# Shaping a minibinder against a ribonucleotide reductase

The target was the alpha subunit of a class Ib (aerobic) ribonucleotide reductase from Lactobacillales, an enzyme that supplies the building blocks of DNA. Its binding site combined a largely hydrophobic helical surface with loops carrying polar and acidic side chains.

Target sequence, possibly a single domain of the subunit: MSATKDYFVLNNMVNIPIDGEIPLYYDREALTDYLKNEIEPHTMHFSSLKERLQYLIREDYVDEEVVGLYHGESGEIDSNFLEDLYQKIKEHDFAFKSFMGAYKFYNQYALKTDDSKTYLESFEDRVFLNALYLGNGDQNLATKIAEEMITQRYQPATPHS

Starting minibinder, 63 residues: GEEEIEEEIERLREKIKFLRRLLRLAEAEAKKFSEKNREKVREFIEFSLEQLIEALKELEERQ

Co-folded model of the target and the binder:
Amino acid sequence: MSATKDYFVLNNMVNIPIDGEIPLYYDREALTDYLKNEIEPHTMHFSSLKERLQYLIREDYVDEEVVGLYHGESGEIDSNFLEDLYQKIKEHDFAFKSFMGAYKFYNQYALKTDDSKTYLESFEDRVFLNALYLGNGDQNLATKIAEEMITQRYQPATPHS
Amino acid sequence: GEEEIEEEIERLREKIKFLRRLLRLAEAEAKKFSEKNREKVREFIEFSLEQLIEALKELEERQ
Repeated sequence: MSATKDYFVLNNMVNIPIDGEIPLYYDREALTDYLKNEIEPHTMHFSSLKERLQYLIREDYVDEEVVGLYHGESGEIDSNFLEDLYQKIKEHDFAFKSFMGAYKFYNQYALKTDDSKTYLESFEDRVFLNALYLGNGDQNLATKIAEEMITQRYQPATPHS
Repeated sequence: GEEEIEEEIERLREKIKFLRRLLRLAEAEAKKFSEKNREKVREFIEFSLEQLIEALKELEERQ
């Protein structure tokens, strides 16, 4: 219980706005410690997207009908599309920019087991599911939605010297 | 510089507009989702919008 405490202590000391920005000293250390020690040990892991979706459907965390909207010409689930979309999302290498961003996501928005003790998704996983739900079976629309959601965070366009 | 800030502001405004349309789409498709999953989709869009609006305000104050 050190890095999270150190984050709050240190940022209390240095959170004086400069030109409307709040300095984020030691934020990376708190974020890394949080993800490694508070989130990862309590996250359910799956060996494949297929196994993940089967579990989530079986345990009634995800609507099977929505996943089934993404099918080929014969009505079978389009596994290649689902795997391709999932990989496209992962290829953005999403990382939370701040400890508070990660903290809010996992405490308020991430899917958890009914007892709230086990996390069932990362941010990328939530983007994937939301894209499928909102795309309503339209592969191009689902892909566009995923791209917009995975890139939603502000980043400086160019570091300048 | 100033031009890069203006380009980023424009990009954020377009993304906010897109997410607002997604929120309306999510409400229109209510019958296809379980109540629980409908709420999760809506909440994540709203979370995303709040963050983008705050980022936009911060950038606009730098102009």

Binding was never measured; every structure and effect described here came from computational prediction.

The binder formed two helices joined by a loop. Its first helix lay along target K144, I145 and E148, its loop met target D63, and its second helix set F44 among target F105, F123, V127 and M149. Each step made one or more substitutions in the parent sequence, meaning the best design up to that point.

## The loop and the helix that follows it

Step 1, N37D, left predicted binding about the same, and the parent sequence was retained. Binder N37 had hydrogen-bonded to target D63, Y133 and the backbone of Y61. The aspartate instead bonded to the backbone of target D63 and rested against V62, V66 and Y133. These contacts may have offset the cost of placing a negative charge beside D63.

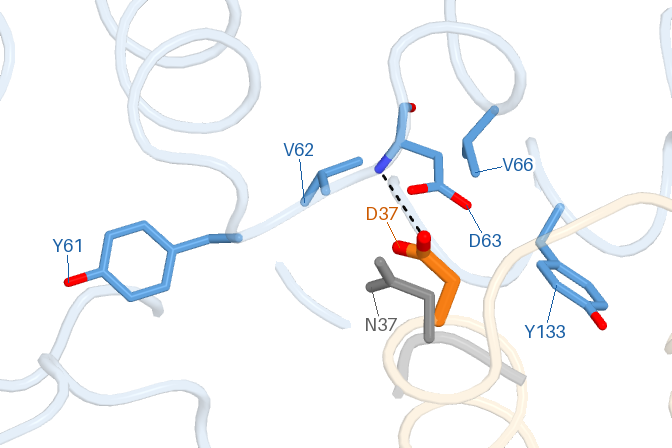
N37D beside target Y61, D63 and Y133, with the old side chain in gray, the new one in orange and target residues in blue. Dashes in these pictures mark polar contacts in a single prediction; the text goes by what most predictions agree on, which may be fewer bonds.

In step 2, K32R/S34T was predicted to strengthen binding and became the parent sequence. Both substitutions were conservative: R32 kept the hydrogen bond to target N136, while T34 kept those to target D63 and added close packing there. Elsewhere, binder L25 reached target L134, and binder K36 formed a salt bridge with target D114. Neither substitution could be credited alone.

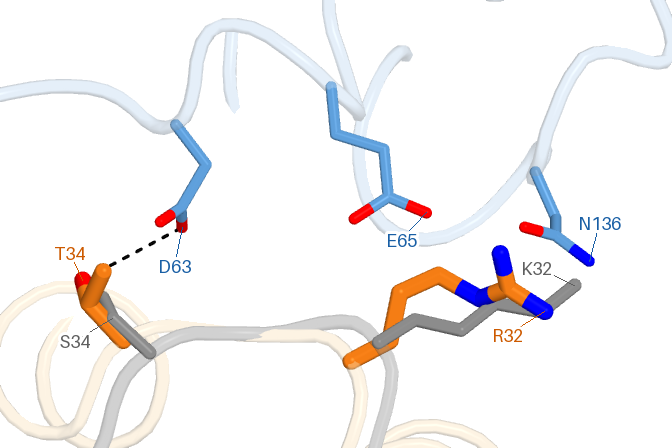
K32R/S34T with target D63, E65 and N136.

K36L/S48D, in step 3, scored far below the parent sequence and was discarded. Leucine still lay against target Y61 but could not maintain the salt bridge to D114. D48 exchanged a hydrogen bond with target Q152 for a salt bridge with R153. The lost charge pair, or an acid placed near hydrophobic surface, may have outweighed that gain.

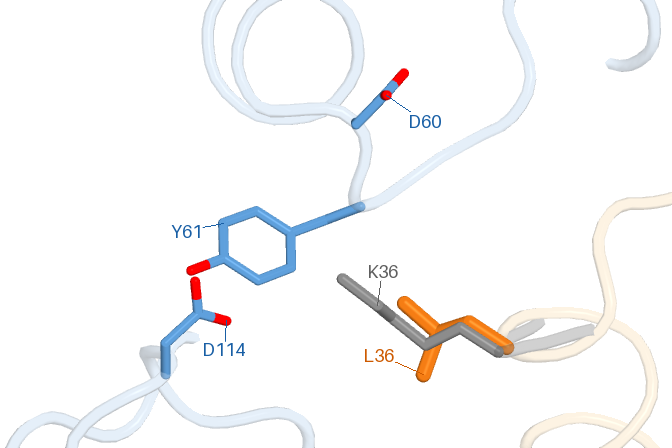
K36L near target D60, Y61 and D114.

Step 4 introduced N37Y/V41I/S48T, which was expected to hurt binding greatly and was not kept. Each position lost hydrogen bonding: 37 to target Y61 and Y133, 41 through its backbone to target N130, and 48 to target Q152. The larger side chains all still touched the target, suggesting that bulk was a poor replacement for these directional contacts.

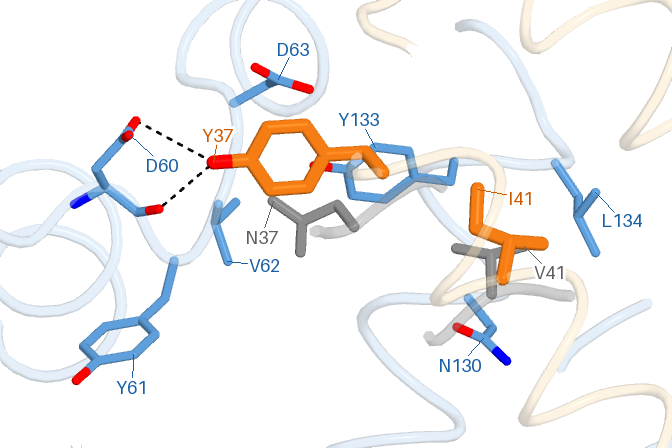
N37Y/V41I among target Y61, D63, N130, Y133 and L134.

## The first helix and the target's polar edge

The predicted effect of R11Y in step 5 was strongly negative, so arginine stayed. Binder R11 had rested against target R153 despite their shared positive charge, and tyrosine preserved the contact without the repulsion. That would ordinarily seem favorable; the contacts did not explain the result.

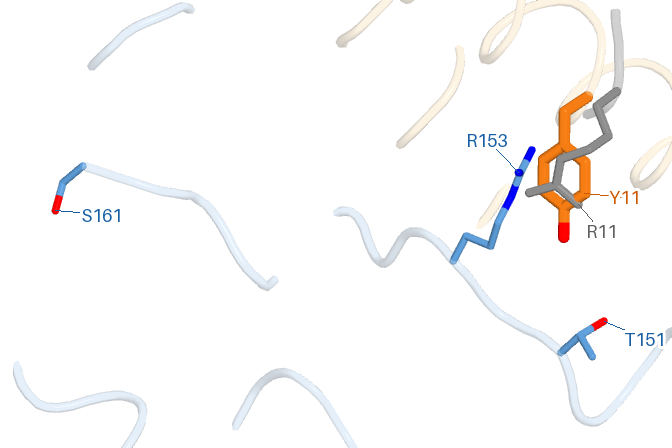
R11Y beside target T151 and R153.

Step 6, K15I/L19K/L25F, was predicted to diminish binding sharply and was dropped. Binder K15 had formed a salt bridge with target E148 and hydrogen bonds to its backbone and to T151, whereas isoleucine only grazed E148. K19 found no lasting partner, and F25 touched target N136 as well as L134. Losing the lysine's polar network was a plausible cause, though it was not tested alone.

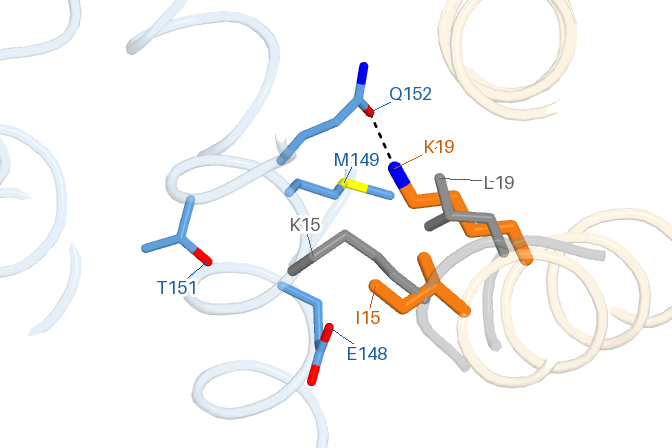
K15I/L19K with target E148, M149, T151 and Q152.

## Around target M149 and Y154

S48L, the only substitution in step 7, was predicted to boost binding and entered the parent sequence. Serine's hydrogen bond to target Q152 gave way to leucine's contacts with target F123 and M149. Covering these hydrophobic side chains was probably worth more than a polar bond for which water could compete.

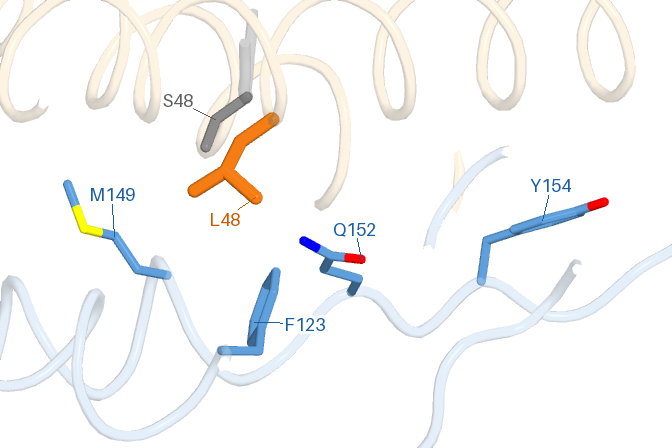
S48L among target F123, M149, Q152 and Y154.

Step 8 tried L48K/L59Y, which scored far below the parent sequence and was rejected. K48 left target F123 and hydrogen-bonded to the backbone of M149 and T151. Meanwhile, binder K15 lost its bonds to the target backbone at E148 and T151, although it gained a salt bridge to E148. The two lysines may have competed for one stretch of backbone. Y59 also gave up leucine's contact with target Y154.

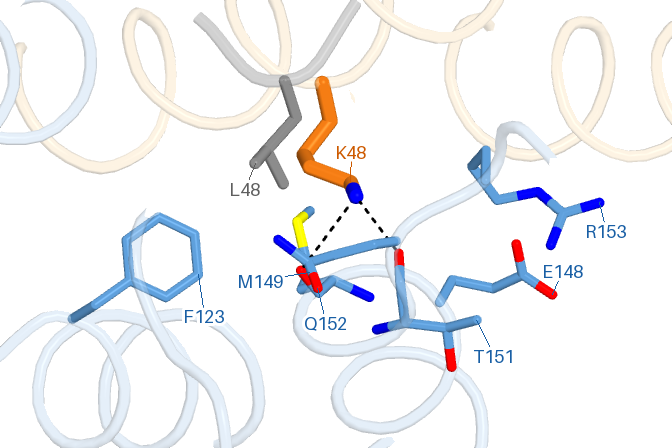
L48K near target F123, E148, M149 and T151.

With E8W/L22M in step 9, predicted binding hardly moved, and neither substitution was adopted. Binder position 8 shifted from target Y154 to Q155, while methionine kept the contact with target I145 but lost L134. Both positions appeared to allow some latitude.

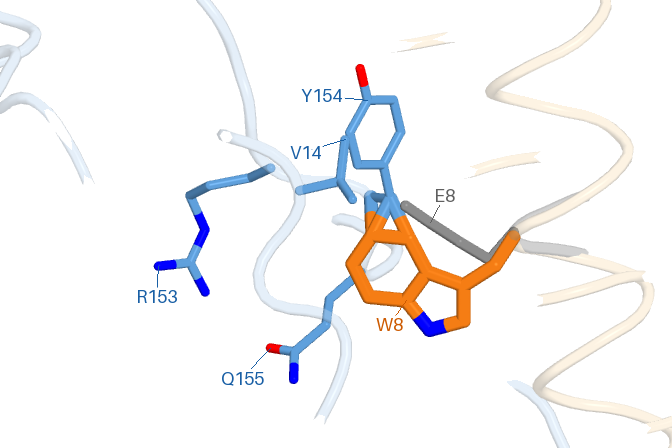
E8W near target R153, Y154 and Q155, with the old binder laid onto the new pose.

In step 10, K40H/L48F was predicted to weaken binding substantially and was set aside. Histidine retained lysine's contacts with target Y109, L111 and R126 and added a hydrogen bond to the A110 backbone. Phenylalanine still met target F123 and M149 and also reached Q152. However, binder L12 lost target Y154 and binder F47 lost target F105, so accommodating the rings may have disturbed packing elsewhere.

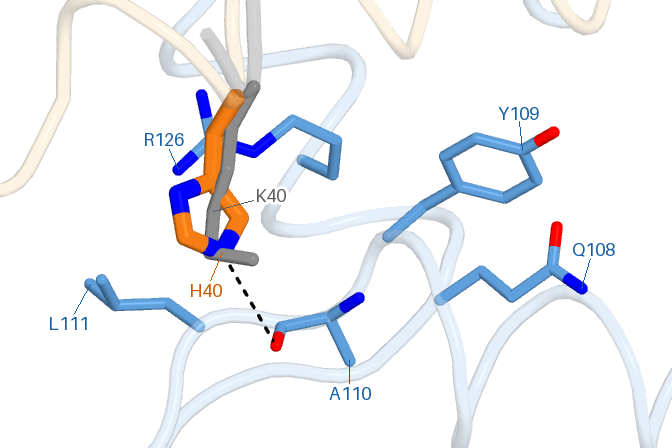
K40H with target Y109, A110, L111 and R126.

## The charged margins of the site

Step 11, F33L/K36H, was expected to hurt binding and was not carried forward. L33 touched target D63 and V66 in addition to Y133. The shorter, mostly neutral H36 merely brushed target Y61 and L111 and made no salt bridge with D114. As in step 3, losing that bridge accompanied a poorer prediction.

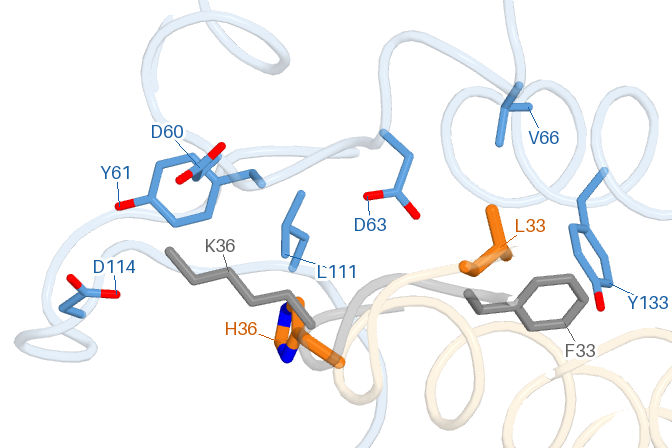
F33L/K36H among target Y61, D63, V66, D114 and Y133.

Step 12 repeated R11Y, which this time scored level with the parent sequence and was not adopted. Here binder R11 had no persistent partner, and tyrosine again leaned on target R153. The parent sequence differed from that of step 5 only by S48L, a reminder that a substitution's predicted effect need not transfer between backgrounds.

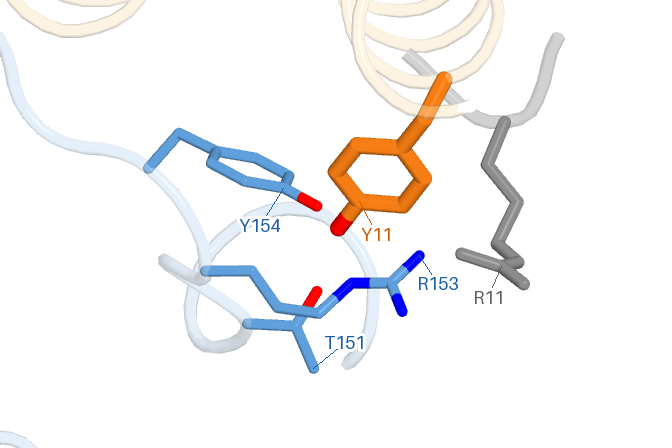
R11Y near target T151, R153 and Y154.

For K36W/F47V in step 13, the predicted effect was strongly negative, and the pair was discarded. The binder could not be placed reliably on the target, so its new contacts were unknown. The substitutions removed both the charge that had paired with target D114 and the ring that had covered target F105 and Y109; either loss could have mattered.

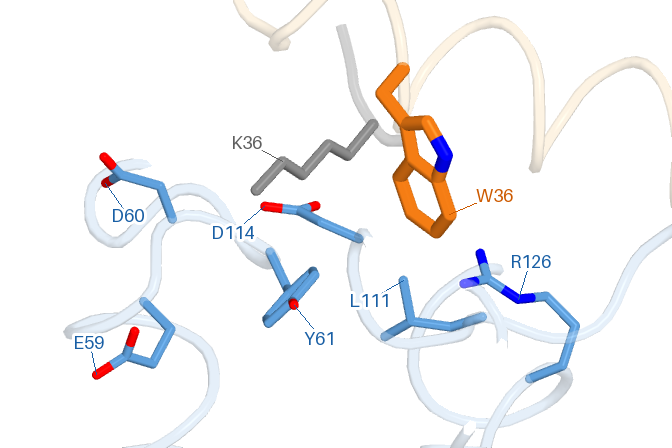
K36W with target D60, Y61, L111 and D114.

Step 14 combined T34S/K36R/L52N, which was predicted to strengthen binding and became the parent sequence. R36 preserved the contact with target Y61 and the salt bridge to D114, and added a hydrogen bond to the D60 backbone. Arginine's broad charged group is well suited to serving several partners at once. S34 kept the hydrogen bonds to target D63, and N52 lightly touched target Q152. R36 offered the clearest explanation, but its contribution was not isolated.

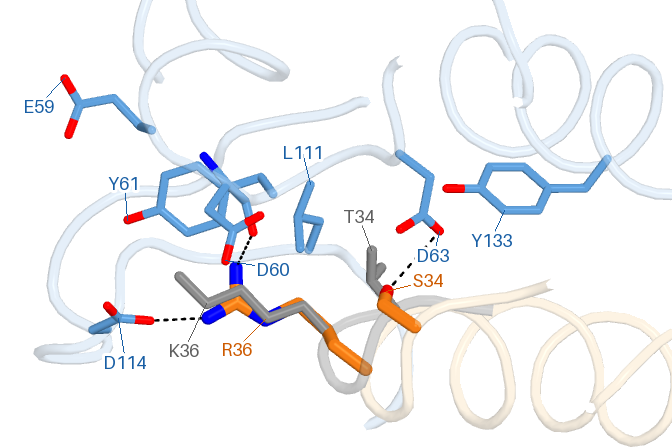
T34S/K36R beside target D60, Y61, D63 and D114.

## Along the second helix and its neighbors

E29R/K40I, in step 15, made no appreciable difference to predicted binding, and the parent sequence stood. R29 stayed against target N136 while reaching Y133 and bonding to the L134 backbone. I40 lost lysine's hydrogen bond to the backbone of target Y109 but lay against L111 and R126. Gains and losses may have cancelled.

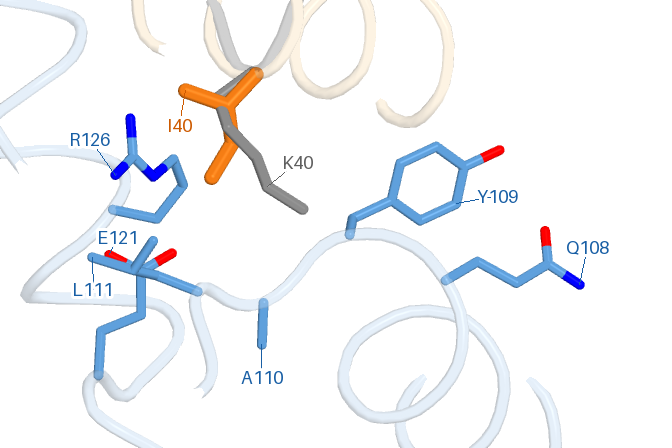
K40I among target Y109, L111 and R126.

Step 16 tested L48F alone; it was predicted to diminish binding greatly, so leucine remained. The ring touched the same target residues, F123 and M149, yet binder F47 lost target F105, and binder K15 and V41 lost hydrogen bonds to target T151 and N130, respectively. Together with step 10, this suggested that the space suited leucine but could not take a rigid aromatic ring without unsettling its surroundings.

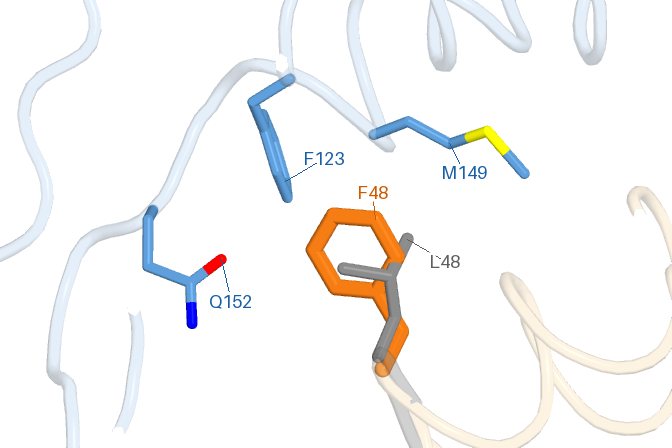
L48F beside target F123, M149 and Q152.

In step 17, E29R/N37D/E54I scored about even with the parent sequence and was not retained. R29 made the same contacts as in step 15. D37 again traded asparagine's hydrogen bonds for one to the backbone of target D63, close to that residue's negative charge. Binder position 54 had no regular partner before or after. The result echoed the neutral outcome of step 1.

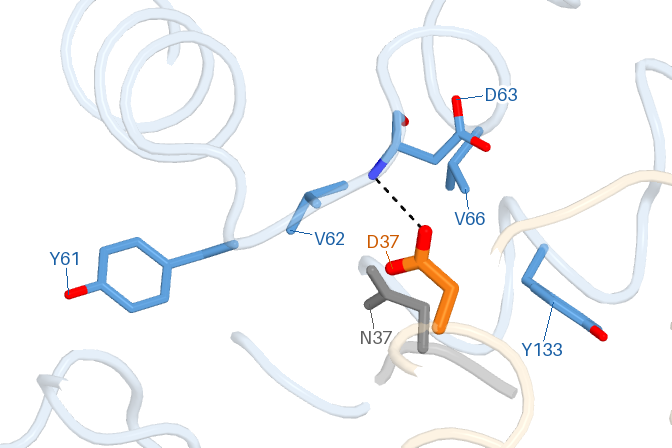
N37D with target Y61, V62, D63, V66 and Y133.

F47V/E50V/N52Q, in step 18, was predicted to weaken binding and was rejected. Binder F47 had spanned target K104, F105, Y109 and F123, whereas the small valine reached only Y109. V50 lost the salt bridge to target K104, and Q52, like the asparagine, only skimmed target Q152. Reduced hydrophobic coverage and the missing charge pair were both likely costs.

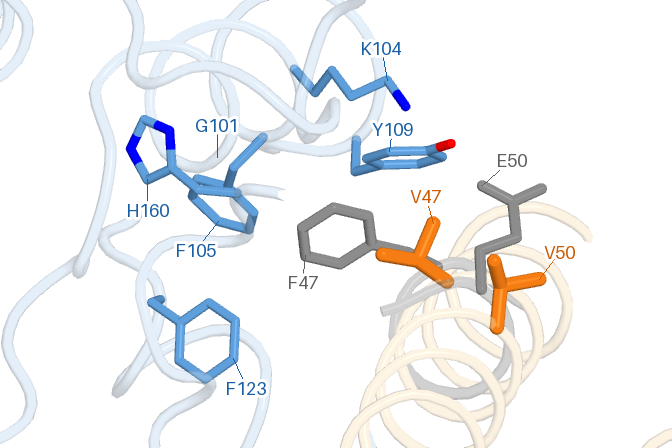
F47V/E50V near target K104, F105, Y109 and F123.

Step 19, K15Y/N37V/K40L, was expected to hurt binding severely and was dropped. Y15 kept a hydrogen bond to the backbone of target E148 but lost the salt bridge and the bond to T151. V37 and L40 could not replace the hydrogen bonds of their predecessors, and binder F18 came away from target K144 and I145. Removing so much polar anchoring together probably loosened the fit.

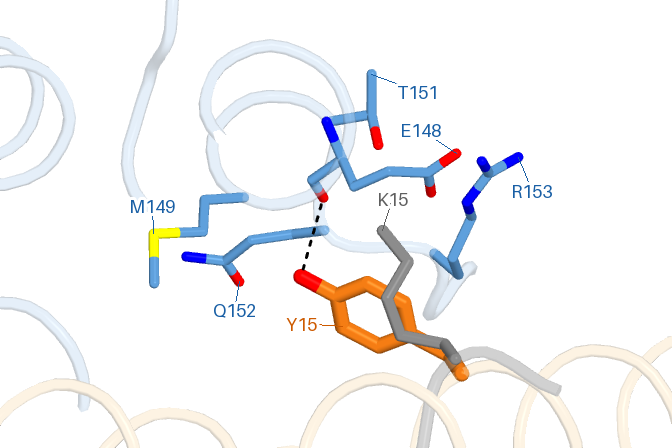
K15Y among target E148, T151, Q152 and R153.

## The interface as a whole

The best design was the one from step 14, which scored far above the starting sequence. It carried K32R/K36R/S48L/L52N, position 34 having returned to serine, and its interface was predicted with confidence.

Final sequence: GEEEIEEEIERLREKIKFLRRLLRLAEAEAKRFSERNREKVREFIEFLLEQNIEALKELEERQ

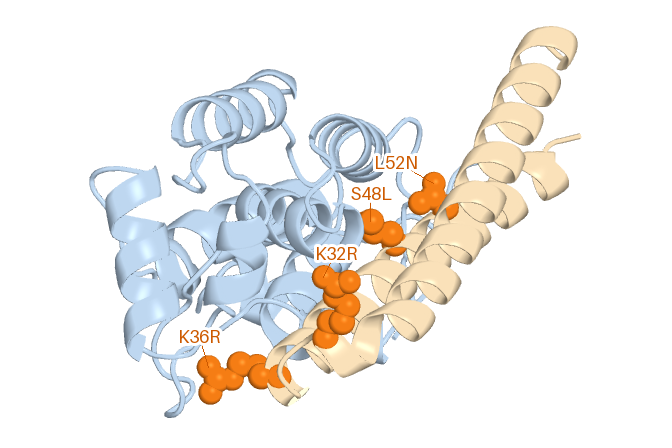
The whole final complex, with the target in pale blue, the binder in pale orange and side chains that differ from the start as orange spheres.

The predictions favored a hydrophobic center with carefully sized side chains. Leucine at binder position 48, against target F123 and M149, had the most direct support. Beside it, aromatic F44 and F47 covered the surface around target F105 and F123, while binder F18, L22, L25, V41 and I45 covered the stretch containing target L134 and I145. F18, F44 and I45 were never substituted, so their roles rested on modelled contacts alone.

Around that center, the predictions favored well-matched polar groups: lysine at 15 for target E148 and T151, a long positive side chain at 36 for target D114, and serine or threonine at 34 for target D63. Position 37 accepted asparagine or aspartate, and E50 complemented target K104. The changes to avoid were phenylalanine at 48 and, judging from combined substitutions, a charge at 48, a small side chain at 47, a bulky or hydrophobic one at 37, and loss of the positive charge at 15 or 36.